Reading a nanobody interface with a recombinase domain

Our target is a resolvase/invertase-type recombinase catalytic domain-containing protein from a Deltaproteobacteria bacterium. Every structure and every binding verdict here comes from computation, with no experimental measurement behind it.

The target sequence: METKKLRVAIFSRLYSKDNLPIPRQKERLREEVWSRGYEIVAEFWEEDLPPDLPLEERRELKRFMTAVWNNALNIDGVFIIDFENLSLISRKEYLNLMIFFEQNDIMVITREGIYCPDEWMAGLSF

The starting binder, a 114-residue nanobody: QVQLQESGGGLVQAGGSLRLSCAASGSDLSLYAMGWYRQAPGKQREFVAISPFDVSDYAGSVKGRFTISRDNAKNTVYLQMNSLEPEDTAVYYCNVKIKREDYWGQGTQVTVSA

In silico complex, binder last:
């Protein structure tokens, strides 16, 4: 029985560490995504960015969102380490990004769970 | 049902400016990302600008000349076009995606004469 591989982009903020250099961090994340049976179609890395970098200056995040909007990636999901790794400060920014994923029918895949747009929106209280 | 209505197009000389508007109705789109595309005769529709929440991004050919903005109280998205060039001549469309499905307005013609 053939099953369709999910097409996934990786988005992650990475920081240099004395005992785990960035290239090895990327390799570990790729292996983690591959082990789940996904096809990696694009990678977006924010390396050693300052924690207070204005959202407008986050070039990789903008490049990712534009590529999704233009259908250049045609992905089923985005893999992130966790929501804190996205490093969005305001609840409005997180809500807007989740709505952006919902608009494009993109699953958010983390180490702790898979968040489908329909299930995520259905879980919002009224 | 979402409906989009563009306006503000017209004829302008090179170096001039226009402001396009896209009024949305049928749904509250205040938290939604929205975009602008354009289509010149005989060409495919091409990306111009996107405005998801507090950020914006542009096609390389219009960066520094075009500015997308929005007025959520009016449920309206704008495209300010400065330093217009003849190659900017096209029908301009605003769009929104809902569940990966694109919704388009009827378009507004922009014509830039040399």
């Amino acid at each position: 029985m053939e099953t369709k591989k999910l097409r996934v982009a990786i988005f992650s903020r990475l920081y240099s560490k004395d005992n785990l250099p960035i290239p090895r961090q990327k390799e570990r994340l790729r292996e983690e995504v591959w082990s789940r049976g996904y096809e990696i179609v694009a990678e977006f890395w924010e390396e050693d960015l300052p924690p207070d970098l204005p959202l407008e200056e986050r070039r990789e995040l903008k490049r990712f969102m534009t590529a999704v909007w233009n259908n250049a990636l045609n992905i089923d999901g985005v893999f992130i380490i966790d929501f804190e790794n996205l490093s969005l400060i305001s609840r409005k920014e997180y809500l807007n990004l989740m709505i952006f994923f919902e608009q494009n029918d993109i699953m958010v895949i983390t180490r702790e769970g898979i968040y489908c747009p329909d299930e995520w929106m259905a879980g919002l209280s009224f | 049902q979402v409906q989009l209505q563009e306006s503000g197009g017209g004829l302008v000389q090179a170096g001039g400016s226009l402001r396009l508007s896209c009024a949305a109705s049928g749904s509250d789109l205040s938290l939604y990302a929205m975009g602008w595309y354009r289509q010149a005769p005989g060409k495919q529709r091409e990306f111009v600008a996107i405005s998801p929440f507090d950020v914006s991004d542009y096609a390389g050919s219009v960066k520094g000349r075009f500015t997308i903005s929005r007025d959520n109280a009016k449920n309206t998205v704008y495209l300010q076009m400065n330093s217009l060039e003849p190659e900017d001549t096209a029908v301009y469309y605003c769009n929104v995606k809902i569940k990966r499905e694109d919704y388009w307005g009827q378009g507004t013609q922009v014509t830039v004469s040399a």

Numbering runs sequentially along each chain, without an antibody scheme. The nanobody sits against a mostly helical surface. Its CDR1 lies on target I99, F100 and Q103, its CDR2 reaches target L55, K62, M65 and N96, and its CDR3 meets target W69 and the stretch from E102 to D105. Framework residues Y37 and F47 add contacts around target N70. Each mutant carries one replacement in the binder and is compared with the current lead, at first this starting design.

In CDR3, R100 hydrogen-bonds to the backbone of target I75, Q103, N104 and D105. If R100V goes in, is the complex more or less stable?

Result: about equally stable, as predicted. Valine rests against target N104 and D105 without those bonds, which suggests that arginine's polar network brings little net benefit. R100 stays.

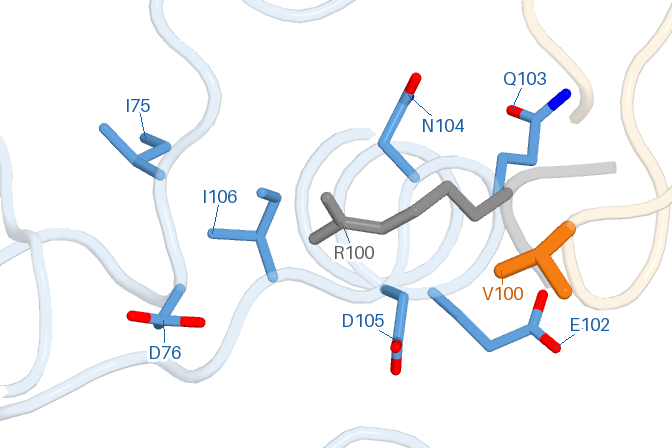
R100V near target I75, Q103, N104 and D105, with the old side chain gray, the new one orange and target residues blue. Only one of the repeated predictions is pictured each time, with dashes for its possible hydrogen bonds; the text follows the consensus of the predictions, so the two can differ.

Binder K99 forms salt bridges with target E102 and D118 and a backbone bond with Q103. Where does K99H stand against the current lead?

Result: level in predicted binding. Histidine loses the bridges but keeps the backbone bond, lies against target E102 and hydrogen-bonds to D105, perhaps an even trade. K99 stays.

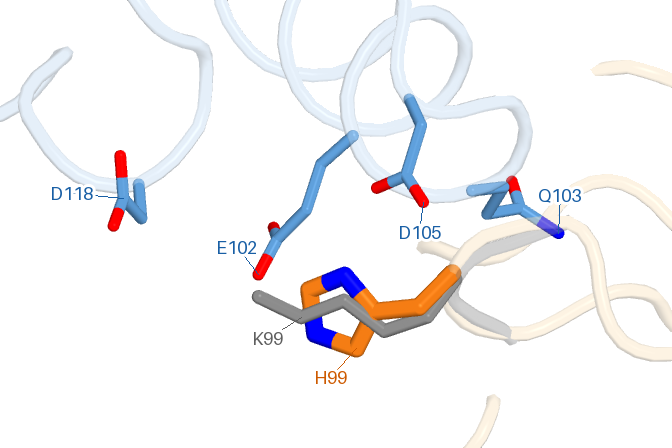
K99H with target E102, Q103, D105 and D118.

In CDR1, Y32 lies against target I99 and Q103. Suppose we introduce Y32H: what happens to binding?

Result: little change is expected. Histidine touches the same residues, so a smaller ring seems sufficient. The replacement is not kept.

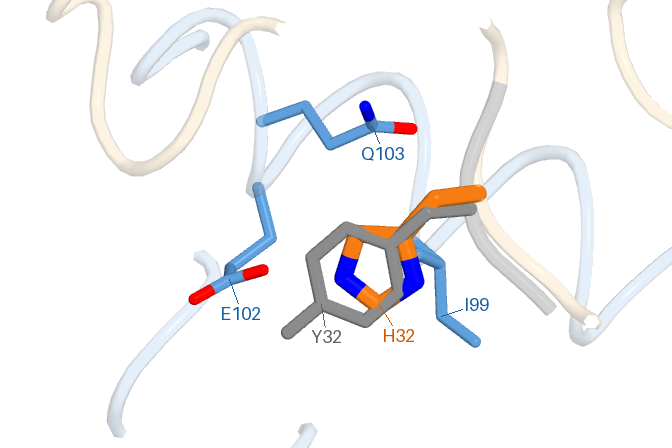
Y32H beside target I99, E102 and Q103.

Return to binder R100, with its bonds to the target backbone at I75 and from Q103 to D105. Does R100G gain or lose affinity?

Result: it gains predicted affinity and becomes the current lead. Glycine keeps only the backbone bond to target Q103, and binder K99 loses its bridge to target E102. Fewer contacts hardly explain a gain. Since valine brought none, glycine's backbone freedom or lack of bulk may let the loop settle more comfortably.

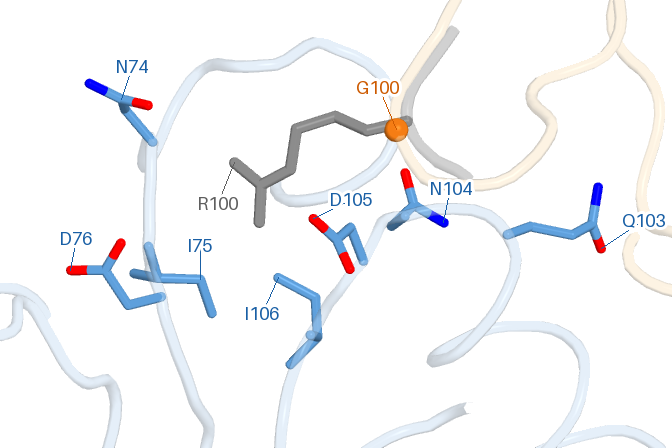
R100G near target I75, Q103, N104 and D105.

Binder K97, also in CDR3, lies along target W69 and Q103. It hydrogen-bonds to N71, N104 and the backbone of W69, while its own backbone bonds to Q103. With K97S, is the complex more or less stable?

Result: far less stable by prediction, and the mutant cannot be placed on the target with confidence. Serine is probably too short to replace either lysine's nonpolar stem or its bonding tip. K97 stays.

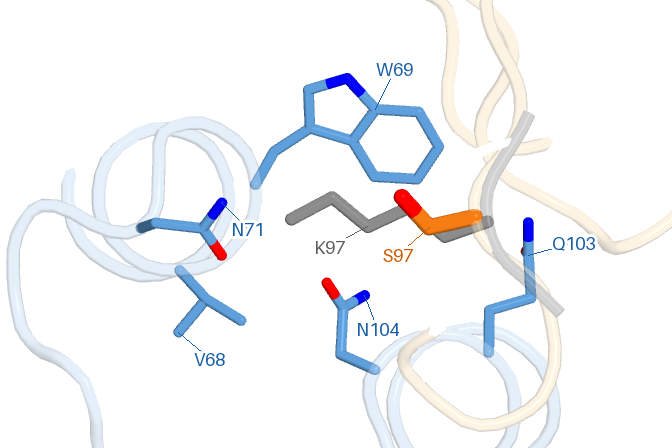
K97S, laid onto the earlier design's pose, with target V68, W69, N71, Q103 and N104.

In CDR2, S56 bonds through its backbone to target K62. Where does S56T stand?

Result: level with the current lead in the model. Threonine keeps that bond and adds a backbone bond to target E56, while binder A33 loses contact with target F100. The extra methyl group seems to offer little and is not kept.

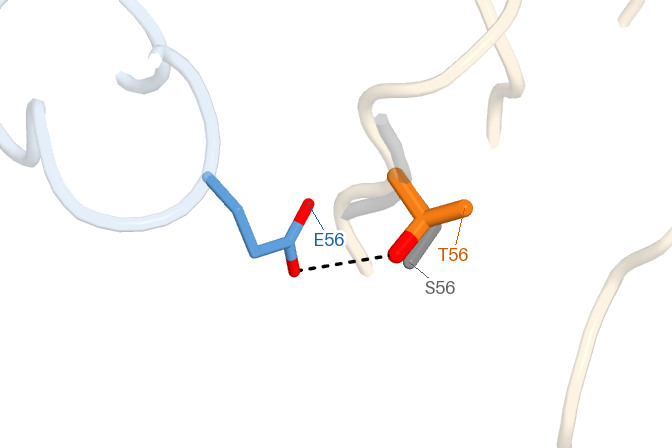
S56T beside target E56.

Nearby, binder F53 nestles against target L55, M65, N96 and L97. What happens to binding with F53Y?

Result: probably little change, the model says. Tyrosine retains only target N96, and binder D54 loses its salt bridge to target K92. The contacts do not explain why these losses cost so little. F53 stays.

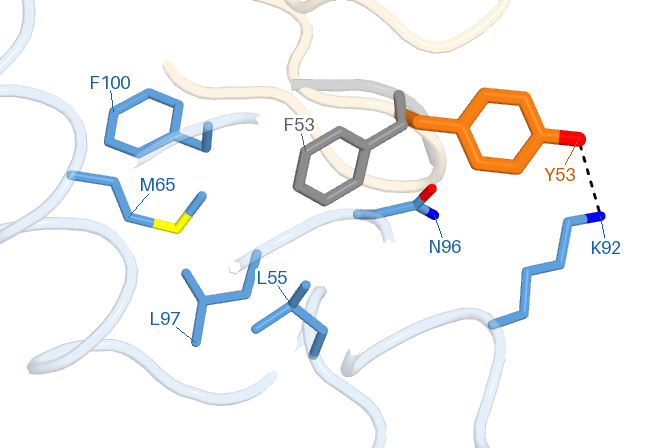
F53Y among target L55, M65, K92, N96 and L97.

In CDR3, I98 only grazes target Q103. Does I98L gain or lose affinity?

Result: neither, as computed. Leucine is just as distant, so shifting the side chain's branch presumably changes little that the target encounters. I98 stays.

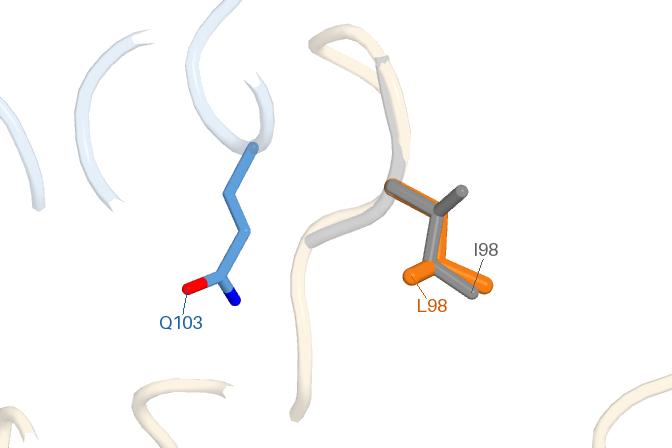
I98L near target Q103.

In CDR1, A33 sits against target W69 and F100, its backbone bonded to Q103. Is the complex more or less stable with A33D?

Result: the predicted stability is about the same. Aspartate keeps target W69 and Q103 but loses F100. A charge beside aromatic rings can be costly, but new hydrogen bonds from binder Y32 to target E102 and binder D102 to target N71 may compensate. A33 stays.

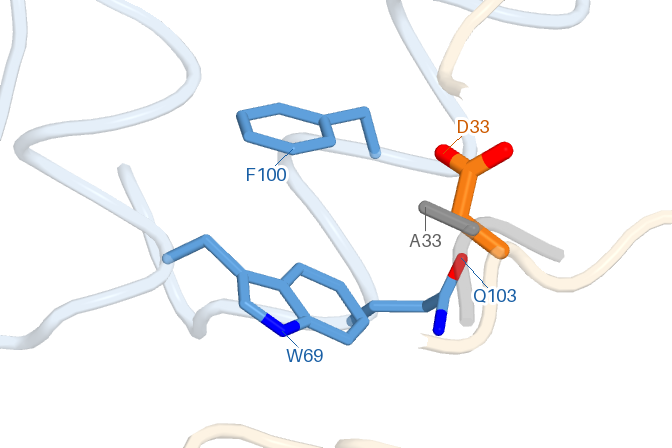
A33D with target W69, F100 and Q103.

Consider binder S56 again, with its backbone bond to target K62. Where does S56A stand?

Result: level in computed binding. Alanine makes the same bond. With threonine also tolerated, the backbone appears to do the work here. S56 stays.

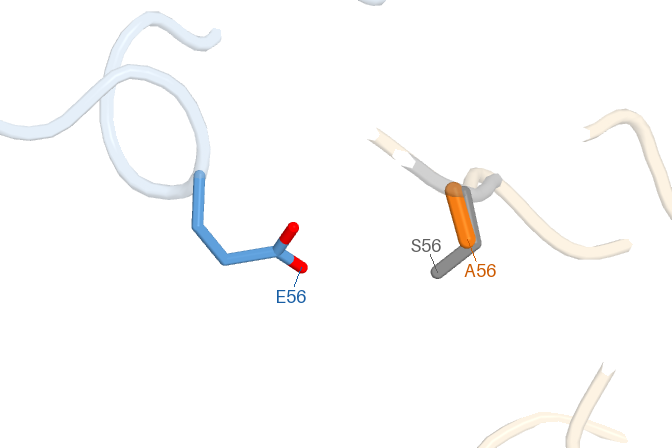
S56A beside target E56.

In CDR1, M34 makes only glancing contact with target W69. Suppose it becomes tryptophan, M34W: how does binding respond?

Result: little change is predicted. The large ring hardly meets target W69 either, probably because this position points into the nanobody. M34 stays.

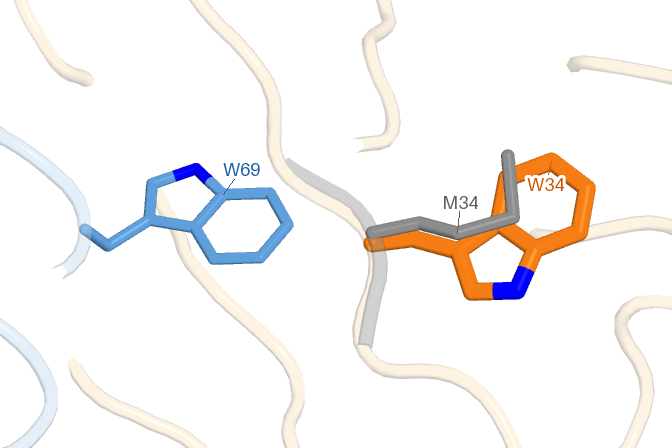
M34W near target W69.

In CDR2, P52 rests on target M65. Does P52W gain or lose affinity?

Result: it gains affinity in the model and becomes the current lead. Tryptophan also rests on target M65, and its neighbors rearrange. Binder F53 trades target M65 for K92, binder V55 reaches target K62, and binder F47 reaches target W69, while binder D54 loses its salt bridge. The broad ring plausibly covers this nonpolar patch better, though removing proline's backbone constraint may also help.

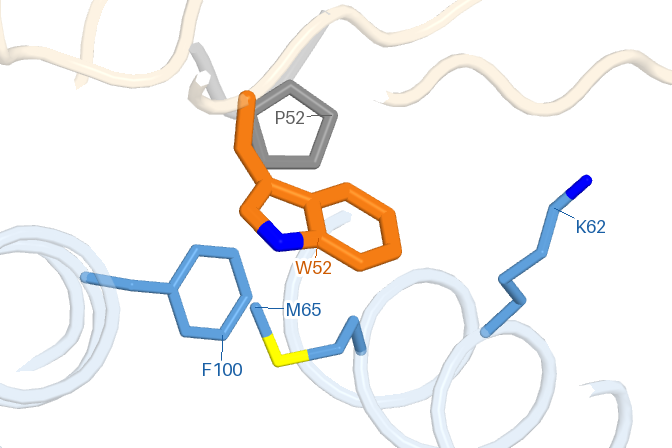
P52W with target K62, M65 and F100.

With W52 in place, binder S56 has backbone bonds to target E56 and K62. Is the complex more or less stable with S56T in this setting?

Result: about equally stable, by computation. Both bonds persist, and binder Y37 gains one to the backbone of target W69 while binder V55 slips off target E56. The side chain again seems incidental, and S56 stays.

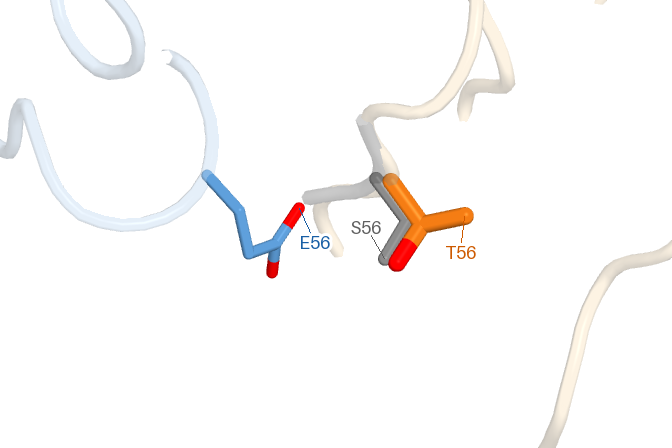
S56T and target E56 in the design carrying W52.

In CDR1, L31 leans on target I99. Where does L31N stand?

Result: level with the current lead in predicted binding. Asparagine, similar in size but polar, still touches target I99, suggesting that this contact need not be hydrophobic. L31 stays.

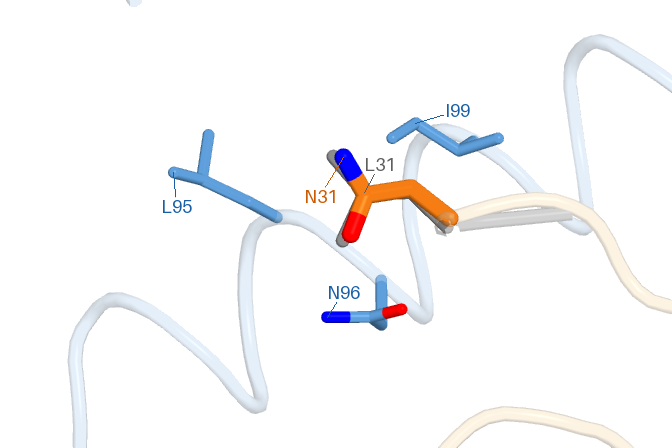
L31N near target L95, N96 and I99.

Binder K97 still lies along target W69 and Q103, bonding to both and to N71 and N104. Suppose K97S enters the design that now carries W52: what happens to binding?

Result: it is predicted to weaken sharply. Serine retains only its contact and backbone bond with target Q103, and a new bond from binder Y37 to target W69 does not make up the loss. A backbone bond alone appears insufficient at this position, so K97 stays.

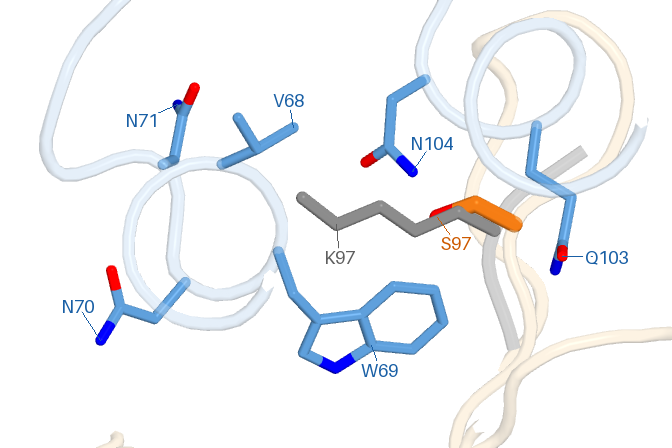
K97S with target V68, W69, N71, Q103 and N104.

Go back to binder L31, resting on target I99. Does L31H gain or lose affinity?

Result: neither, in the prediction. Histidine leaves target I99 for F126, apparently exchanging one modest contact for another. L31 stays.

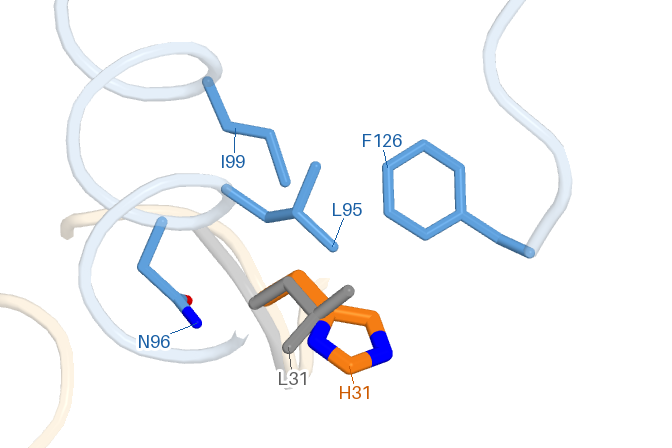
L31H among target L95, N96, I99 and F126.

In the current lead, binder K99 only brushes target E102, Q103, D105 and D118. With K99N, is the complex more or less stable?

Result: modelled stability barely moves. Asparagine remains loosely near target E102, Q103 and D105. As with histidine, the positive charge seems dispensable despite the acidic surroundings. K99 stays.

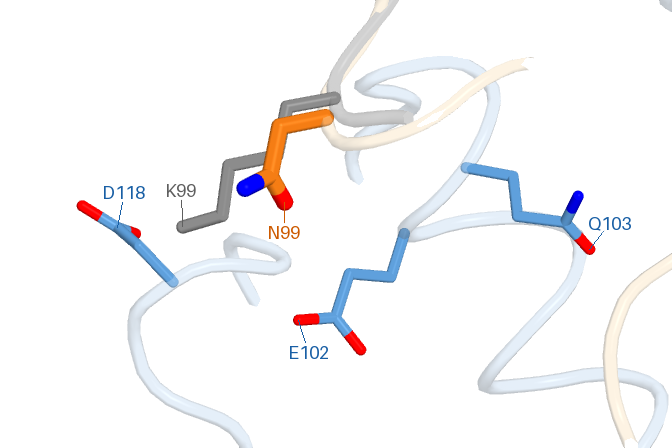
K99N near target E102, Q103 and D118.

What about shortening binder L31, the partner of target I99: where does L31A stand?

Result: level, as modelled. Alanine scarcely reaches target N96 and I99, and binder V55 and D57 lose contact with target E56 and K62, respectively. Together with asparagine and histidine, this suggests that position 31 contributes little. L31 stays.

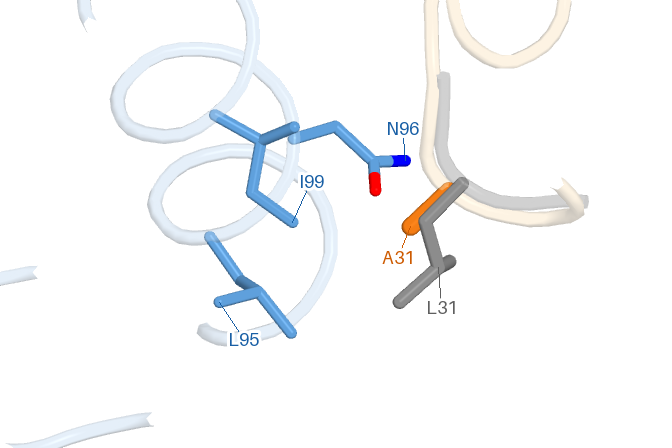
L31A near target L95, N96 and I99.

In CDR3, D102 is only just within reach of target N71. Suppose we reverse its charge with D102R: what happens to binding?

Result: it is expected to improve, and this mutant becomes the current lead. Arginine hydrogen-bonds to the backbone of target W69. Binder K97 adds a bond to the backbone of target V68 and contact with N104, while binder Y37 no longer rests on target W69. Backbone carbonyls near the end of a helix welcome positive hydrogen-bond donors, which may be why arginine suits this site better than aspartate.

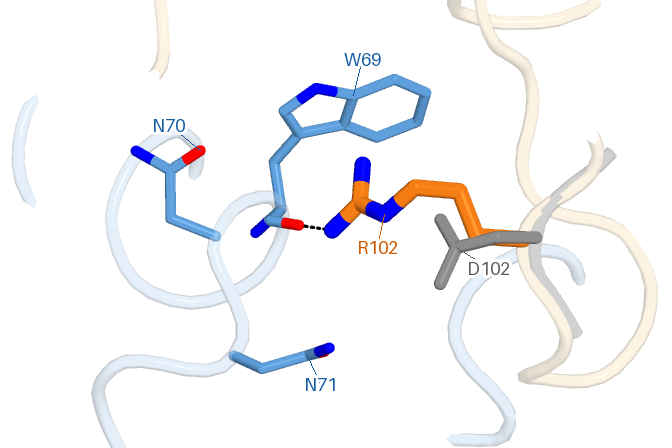
D102R with target W69, N70 and N71.

The best design overall carries R100G, P52W and D102R. Its predicted binding is far better than that of the start, and its interface is modelled with confidence.

The final sequence: QVQLQESGGGLVQAGGSLRLSCAASGSDLSLYAMGWYRQAPGKQREFVAISWFDVSDYAGSVKGRFTISRDNAKNTVYLQMNSLEPEDTAVYYCNVKIKGERYWGQGTQVTVSA

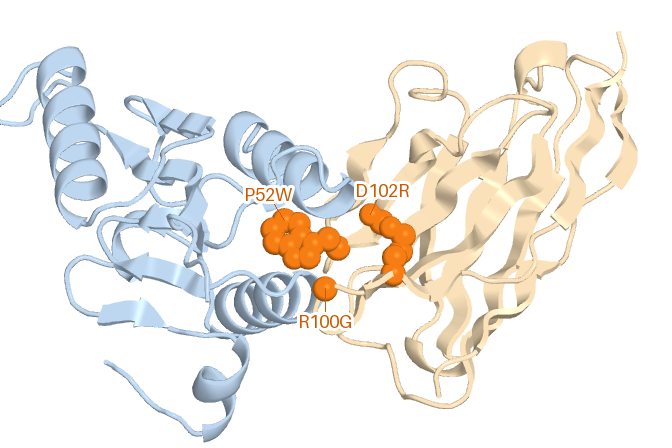
The whole final complex, with the target pale blue, the binder pale orange and side chains that differ from the start as orange spheres.

So what does this target want from a binder? The predictions most clearly favor lysine at binder position 97, long enough to lie along target W69 and bond to N71, N104 and the backbone of V68 and W69. They favor another long, positive donor at 102, reaching the same stretch of backbone, and glycine at 100, bonded to target Q103. At 52 they favor a large aromatic side chain, which in the final design covers target L55, L61 and M65. Binder A33, F47 and I50 also surround target W69, although F47 and I50 remain untested.

Binder positions 31, 32, 33, 34, 53, 56, 98 and 99 tolerate the replacements tried, with no predicted gain. Above all, the predictions argue against shortening K97 to serine. They also caution against judging a design by how many bonds it shows, since glycine at 100 comes out ahead of the much better connected arginine.